Minibinder designs against 2-oxoacid:ferredoxin oxidoreductase subunit gamma

The target is the gamma subunit of a bacterial 2-oxoacid:ferredoxin oxidoreductase.

Target sequence: MQNEILMAGFGGQGVMTIGKFLAEGALENGLEVAWIPSYGPEMRGGTAYCTVVVADRPIGSPVVNIPTNILVMNRPSMSKFDSVVKPGGALIINSSLIPETSERTDIMQVFVPCNDLSIQHTGTSRSANIAGLGGSVGATNMVPVELVVGFLTKKFKKNQTVLETNLAIFNAAYQIGAEARAAWLAKKGVQ

Starting minibinder sequence: MRRRNLRVLDARIFRKGNYYVLEIELAYEDEEDGEEYEETIPVLLGKYTIDNAFEIIEYIARQ

The two are predicted to dock like this:
């Protein structure tokens, strides 16, 4: 089984960082992974992105044109990528910055208020990317949540306040994604 | 930034704990100032994905 997520947002805003967190969480526990960042800086005001491929077997090709899942953190990324999601896949949408829904009817759409969650816990939107990561893990289950939480715990262990805040943001977004996934699967289970 | 004349200068693979890092050295021209830049891009790979390294380098070189 192979799962892919393309994570897109503001240039230099931390989509690369959360893609790496997802990949490193998976890598430290024996999953096969490829993490591929976009090459060089994106245009100012444009889209930065990375792709994470995770499998329980050797990866066939880590270069993915039609990823099973996409996270979009801003409107330009939504415009660029909503048509690229594999049929039956997931589109995780930062509803804090993206008021639109996708016109796709063949994908799971998950709305995570990433900036609002970050502001609620930190007073700033700087940890919106952590909410994006949490929502993506919840919506896709592509990496077991305990592996990602374990990695975050190790990453932030030197600052208990930052760790607790990031985990709170992550977990709130994770629940939103997990509930959306459960609802989506229940609909497909009636078929 | 728009990049022109993207080229792969070198690539190397090294182990980091229980996984590998493929570092790709790139050179390109920035269209805005016309200057040449060099940049190293890391790609993270699991232990069975070494065969994918050349495909990744080729993909990046085509950009």
């Amino acid at each position: 089984m192979q799962n892919e997520i393309l994570m897109a947002g503001f240039g230099g805003q931390g989509v690369m960082t959360i893609g790496k967190f997802l990949a490193e969480g998976a890598l430290e526990n024996g999953l096969e992974v490829a993490w591929i960042p976009s090459y060089g800086p994106e245009m100012r005001g444009g889209t930065a992105y990375c792709t994470v491929v995770v499998a329980d077997r050797p990866i066939g090709s880590p270069v993915v044109n039609i990823p099973t899942n996409i996270l979009v953190m801003n409107r330009p990324s939504m415009s660029k990528f909503d048509s690229v999601v594999k049929p039956g896949g997931a589109l995780i949408i930062n509803s804090s910055l993206i008021p639109e829904t996708s016109e796709r009817t063949d994908i799971m759409q998950v709305f995570v208020p990433c900036n609002d969650l970050s502001i609620q816990h930190t007073g700033t939107s700087r940890s919106a990317n952590i909410a994006g990561l949490g929502g993506s893990v919840g919506a896709t289950n592509m990496v077991p949540v305990e592996l990602v939480v374990g990695f975050l715990t190790k990453k932030f262990k030197k600052n208990q306040t930052v760790l607790e805040t990031n985990l709170a943001i992550f977990n709130a977004a994770y629940q939103i994604g997990a509930e959306a996934r459960a609802a989506w699967l229940a609909k497909k289970g009636v078929q | 930034m728009r990049r022109r004349n993207l080229r792969v200068l070198d690539a190397r693979i090294f182990r980091k704990g229980n996984y590998y890092v493929l570092e790709i050295e790139l050179a390109y021209e920035d269209e805005e100032d016309g200057e040449e830049y060099e940049e190293t891009i890391p790609v993270l790979l699991g232990k069975y994905t070494i065969d994918n390294a050349f495909e990744i380098i080729e993909y990046i070189a085509r950009q």

All the structures and binding effects described here come from computation, and none has been measured.

1. L44M changes a residue in the binder's third strand, where Leu44 rests against target Trp35 and shares a backbone hydrogen bond with it. The design is expected to be a stronger binder than the start and becomes the incumbent. Met44 keeps both interactions and also reaches target Lys20, although binder Tyr48 loses touch with target Pro58. The longer, unbranched side chain probably covers more surface without disturbing the strand pairing.

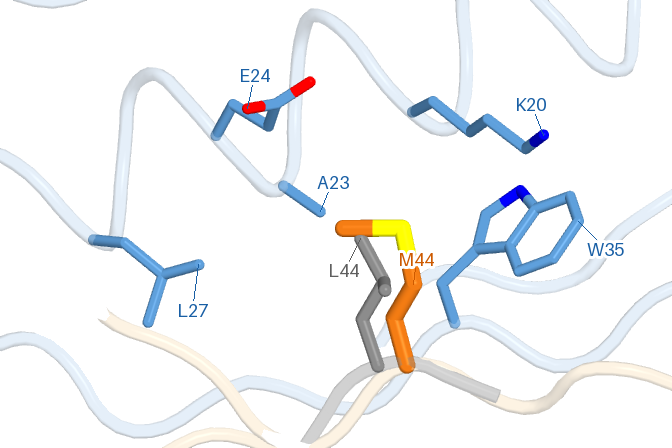
L44M, with the old side chain in gray, the new one in orange, and target Lys20, Ala23, Glu24, Leu27 and Trp35 in blue. Throughout, dashed lines are the polar contacts of just the one model drawn; the text follows the consensus of the predictions, so the two can differ.

2. Y28F removes the hydroxyl from a second-strand tyrosine that lies against target Gly40, Pro41 and Arg44 and hydrogen bonds to that arginine. A weaker binder is expected, so Tyr28 stays. Phe28 contacts target Tyr39 instead. Despite a few gains elsewhere, target Arg44 also loses its salt bridge with binder Asp30 and its contact with binder Tyr37, which suggests that the hydroxyl helps organize this patch.

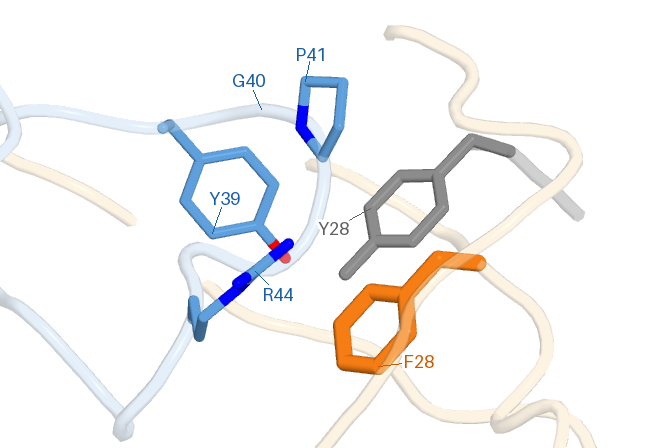
Y28F beside target Tyr39, Gly40, Pro41 and Arg44.

3. Y28E puts an acid in place of the same ring, next to target Gly40, Pro41 and Arg44. This design is expected to be a far weaker binder than the incumbent and is dropped. Glu28 forms a salt bridge with target Arg44, but binder Asp30 loses its own, and the ring's packing is gone. The likely lesson is that exchanging one charge pair for another cannot pay for lost aromatic surface.

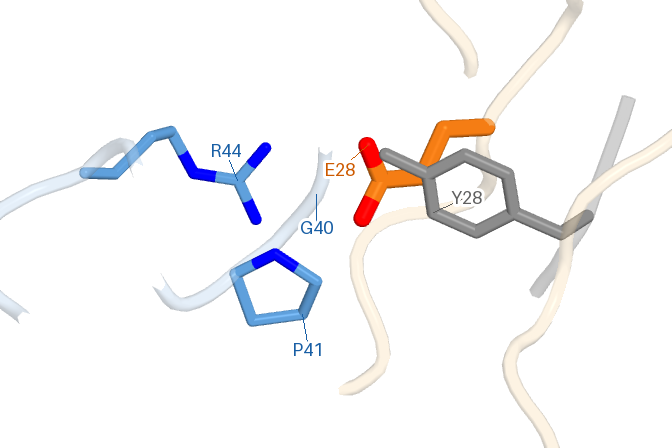
Y28E with target Gly40, Pro41 and Arg44.

4. Y37R replaces a third-strand tyrosine that leans on target Arg44. Binding is expected to be about the same, and the incumbent keeps Tyr37. Arg37 sits close to the like-charged Arg44, which loses its interactions with binder Tyr28 and Glu39 but gains a salt bridge with binder Glu32. That new pairing may offset the costs.

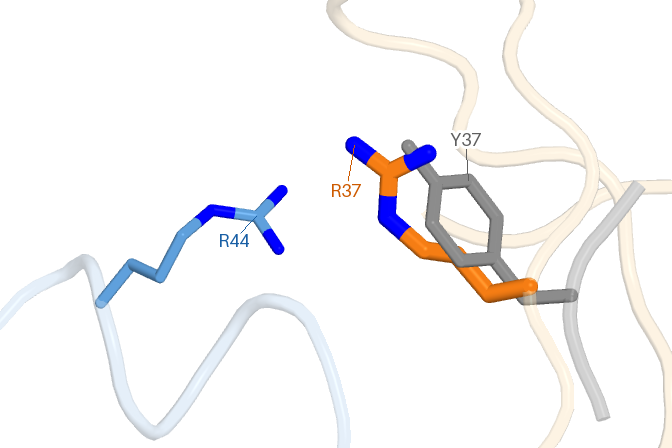
Y37R next to target Arg44.

5. Y19W+Y48Q alters two binder tyrosines. Tyr19, in the second strand, touches target Leu27, while Tyr48, in the helix, contacts target Glu32 and hydrogen bonds to it through its own backbone. The pair is expected to make a stronger binder, and both replacements are carried forward. Trp19 spreads across target Ala23, Glu24, Leu27 and Val33 and hydrogen bonds to Glu24. Gln48 preserves the old contacts, though binder Thr49 loses a backbone hydrogen bond to target Glu32. The broad indole with its NH donor is a plausible source of the gain, but neither replacement is tested alone.

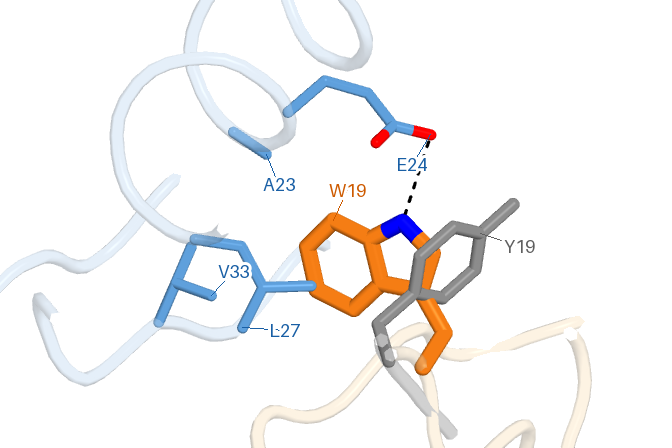
Y19W with target Ala23, Glu24, Leu27 and Val33.

6. Y37Q+I60V changes the tyrosine resting on target Arg44 and shortens a helix isoleucine that touches target Tyr39. The result is expected to be a weaker binder, and neither replacement is kept. Gln37 only grazes Arg44, while Val60 still contacts Tyr39 and adds a hydrogen bond to it through the binder backbone. Reduced packing may be responsible, but the two effects cannot be separated.

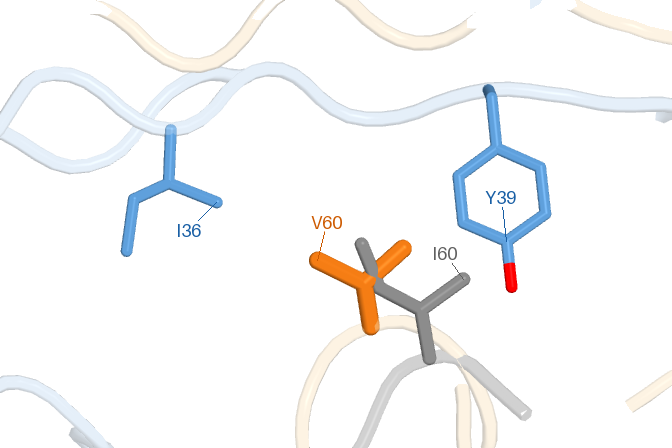
I60V near target Ile36 and Tyr39.

7. D51R reverses the charge of a helix residue that has no consistent contact with the target. It is expected to give a stronger binder and joins the incumbent. Arg51 lies against target Pro58, so its length probably lets it reach a loop that aspartate cannot. No salt bridge appears, and any role for the charge itself is uncertain.

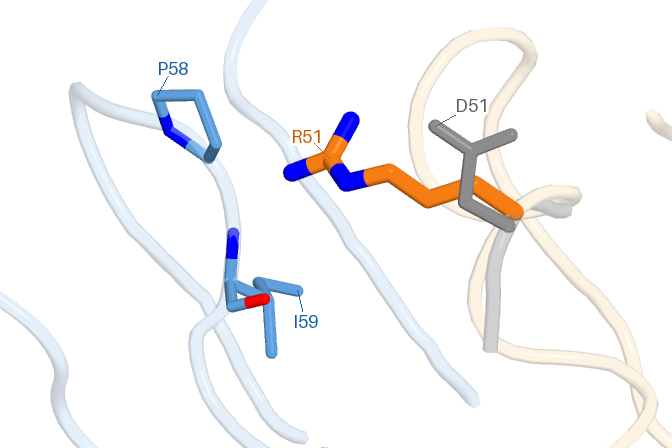
D51R with target Pro58 and Ile59.

8. E55S shortens a helix glutamate that hydrogen bonds to target Ser61 and touches both Ser61 and Val63. Expected binding is essentially unchanged, so Glu55 remains. Ser55 merely brushes target Pro62, and binder Leu6 loses contact with target Tyr39. The glutamate's interactions seem to be worth little on balance, perhaps because water can satisfy the same polar groups.

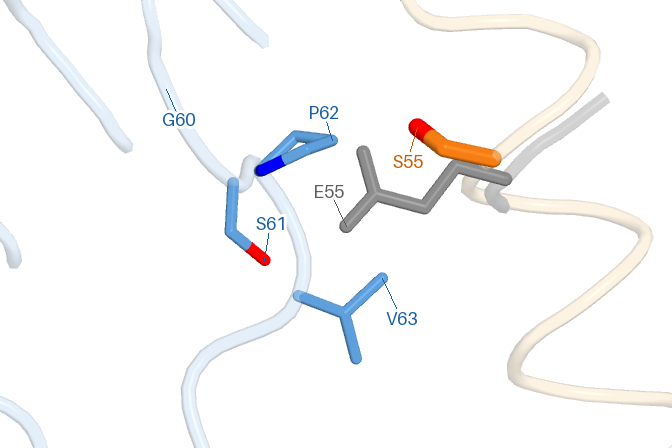
E55S alongside target Gly60, Ser61, Pro62 and Val63.

9. L45R introduces a charge in the third strand, where Leu45 sits against target Ala34. A far weaker binder is expected, and the incumbent stands. Arg45 contacts target Ile59 instead and hydrogen bonds to its backbone. Some contacts appear elsewhere, but binder Thr49 lets go of target Val33, and binder Asn52 comes off target Pro62. The site probably needs a compact hydrophobic group, and one hydrogen bond would be poor compensation for burying a charge.

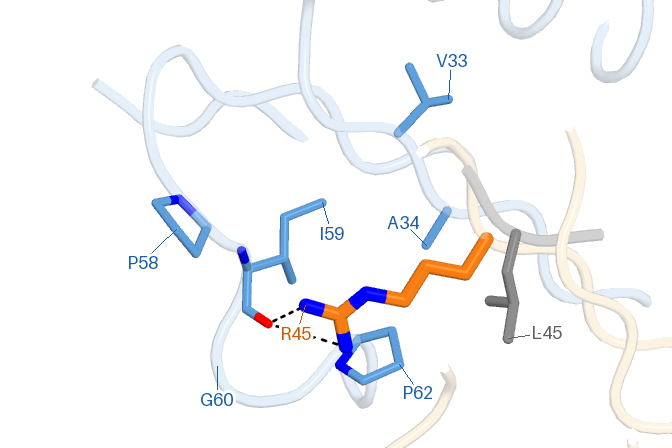
L45R among target Val33, Ala34, Pro58, Ile59, Gly60 and Pro62.

10. G46S adds a side chain in the loop after the third strand, where Gly46 makes a backbone hydrogen bond with target Val33. This design is expected to be a stronger binder and takes over as the incumbent. Ser46 keeps that bond, touches target Glu32 and Val33, and adds hydrogen bonds to Glu32 and the Val33 backbone. Binder Thr49 shifts from target Val33 to Ile59, and binder Asn52 gains a hydrogen bond to the backbone of target Gly60. The small hydroxyl appears to secure the end of the strand pairing.

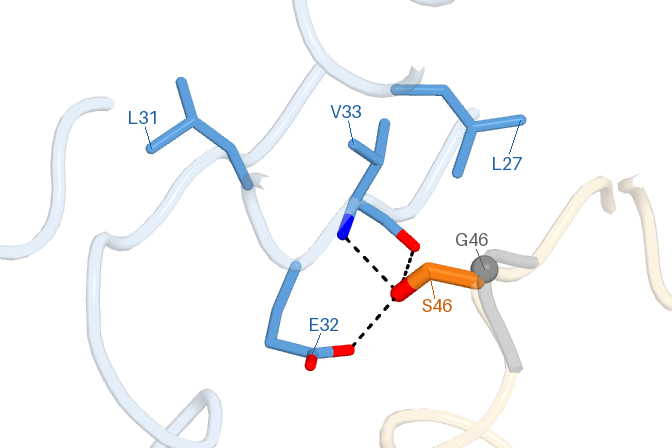
G46S with target Leu27, Leu31, Glu32 and Val33.

11. N52K replaces the helix asparagine that hydrogen bonds to the target Gly60 backbone and rests on target Pro62. The design is expected to be a much weaker binder and is set aside. Lys52 makes the same contacts, so the local picture does not explain the drop. Farther away, binder Tyr28 loses target Gly40 and Pro41, and binder Asp30 also loses Pro41, possibly because the longer side chain shifts the whole binder.

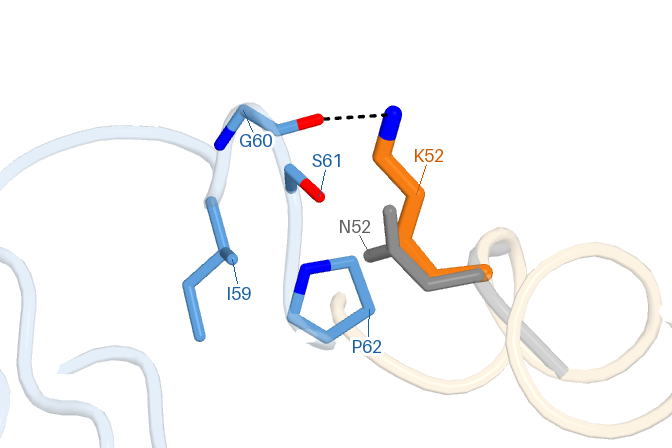
N52K beside target Ile59, Gly60, Ser61 and Pro62.

12. M1Q changes the binder's first residue, which in the incumbent only skims target Glu42. No real change in binding is expected, and Met1 is retained. Gln1 finds no lasting partner, and binder Glu39 stops packing against target Tyr39. This terminal side chain probably contributes little.

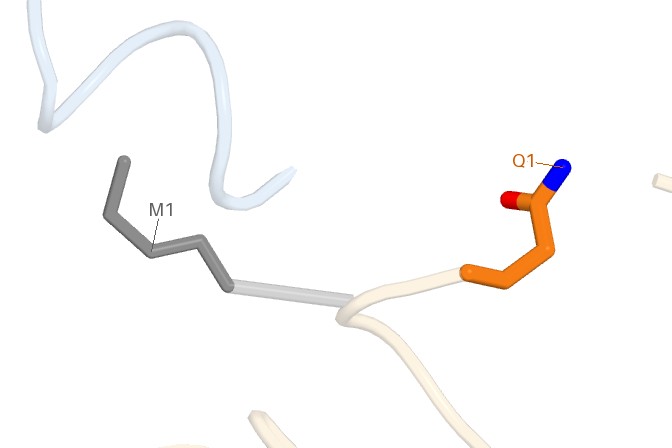
M1Q, with the old binder laid onto the new pose and no target residue near enough to draw.

13. E55K+I56Y changes neighbors in the helix. Glu55 hydrogen bonds to target Ser61 and touches Ser61 and Val63, while Ile56 contacts target Ile36 and Pro62. Together they are expected to yield a weaker binder, so both are discarded. Lys55 makes only glancing contact with target Gly60 and Pro62, and Tyr56 keeps the isoleucine's partners and adds target Ala34. Despite other gains, binder Val43 loses target Ile36, and binder Asn52 loses Gly60 and Pro62. The ring may crowd its neighbors, but the charge reversal could also be responsible.

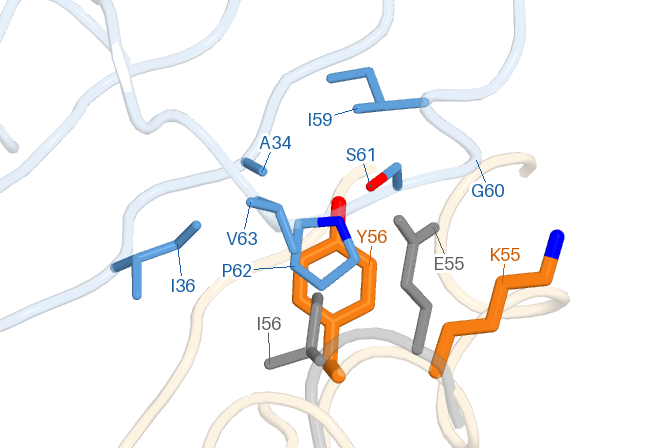
E55K+I56Y with target Ala34, Ile36 and the loop from Ile59 to Val63.

14. R3Y replaces an arginine in the binder's N-terminal loop that lies against target Pro41. The design is expected to be a comparable binder, and Arg3 stays. Tyr3 touches the same proline, suggesting that either side chain can supply this contact.

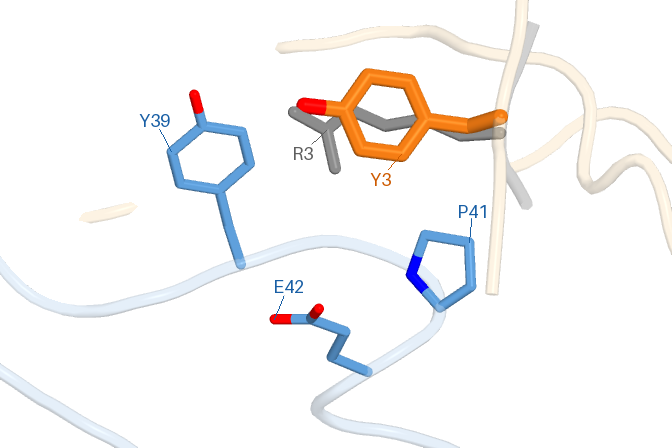
R3Y near target Tyr39, Pro41 and Glu42.

15. K16R exchanges one basic residue for another in the first strand, where Lys16 has no persistent target contact. Binding is expected to stay level, leaving the incumbent in place. Arg16 does not engage the target either, which probably explains the outcome.

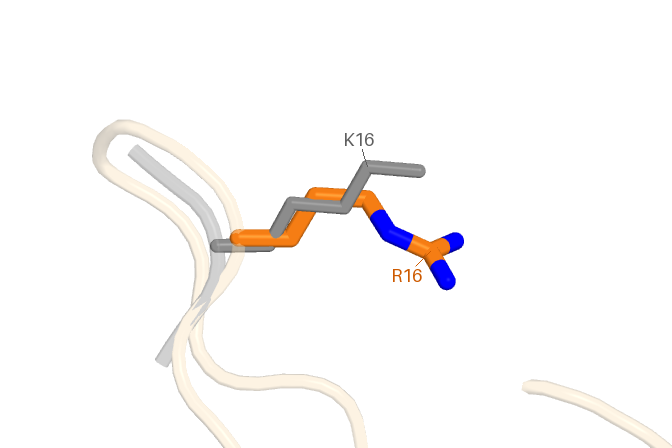
K16R, with no target residue close enough to be shown.

The best design overall is design 10, which carries L44M+Y19W+Y48Q+D51R+G46S. It is expected to be a far stronger binder than the start, and its interface is predicted with confidence.

Final sequence: MRRRNLRVLDARIFRKGNWYVLEIELAYEDEEDGEEYEETIPVMLSKQTIRNAFEIIEYIARQ

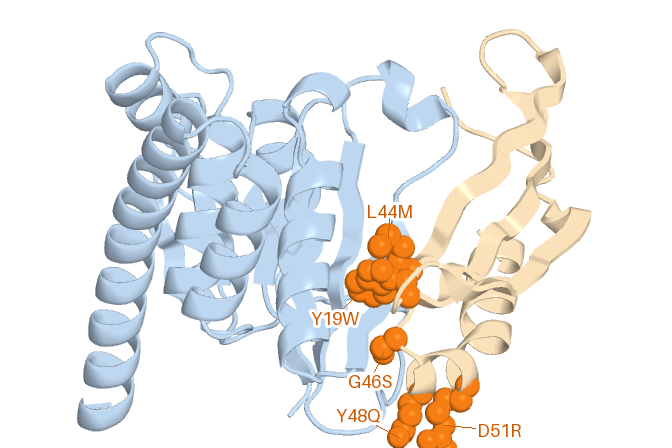
The final complex, with the target in pale blue, the binder in pale orange and the side chains that differ from the start as orange spheres.

The predictions favor a binder that pairs its backbone with target Val33 and Trp35 and surrounds that pairing with well-fitted side chains. On the binder, that means a flexible hydrophobic methionine at 44, a leucine at 45 against target Ala34, and a small hydrogen-bonding serine at 46. Tryptophan at 19, covering the target helix around Glu24 and Leu27, is favored in combination with glutamine at 48.

Along the target loop from Pro58 to Val63, the preferred binder residues are a long arginine at 51 and a short polar asparagine at 52, with Ile56 supplying hydrophobic contact. At target Gly40 and Pro41, binder position 28 does best with both the ring and the hydroxyl of tyrosine, while binder Leu6, Leu26, Ile41 and Ile60 gather around target Tyr39.

The predictions argue most strongly against the charged replacements Y28E, L45R and N52K, and also against Y28F and the pairs Y37Q+I60V and E55K+I56Y. The single replacements tried at binder positions 1, 3, 16, 37 and 55 make little predicted difference. In the favored designs, each new residue keeps the contacts of the one it replaces, and most add more.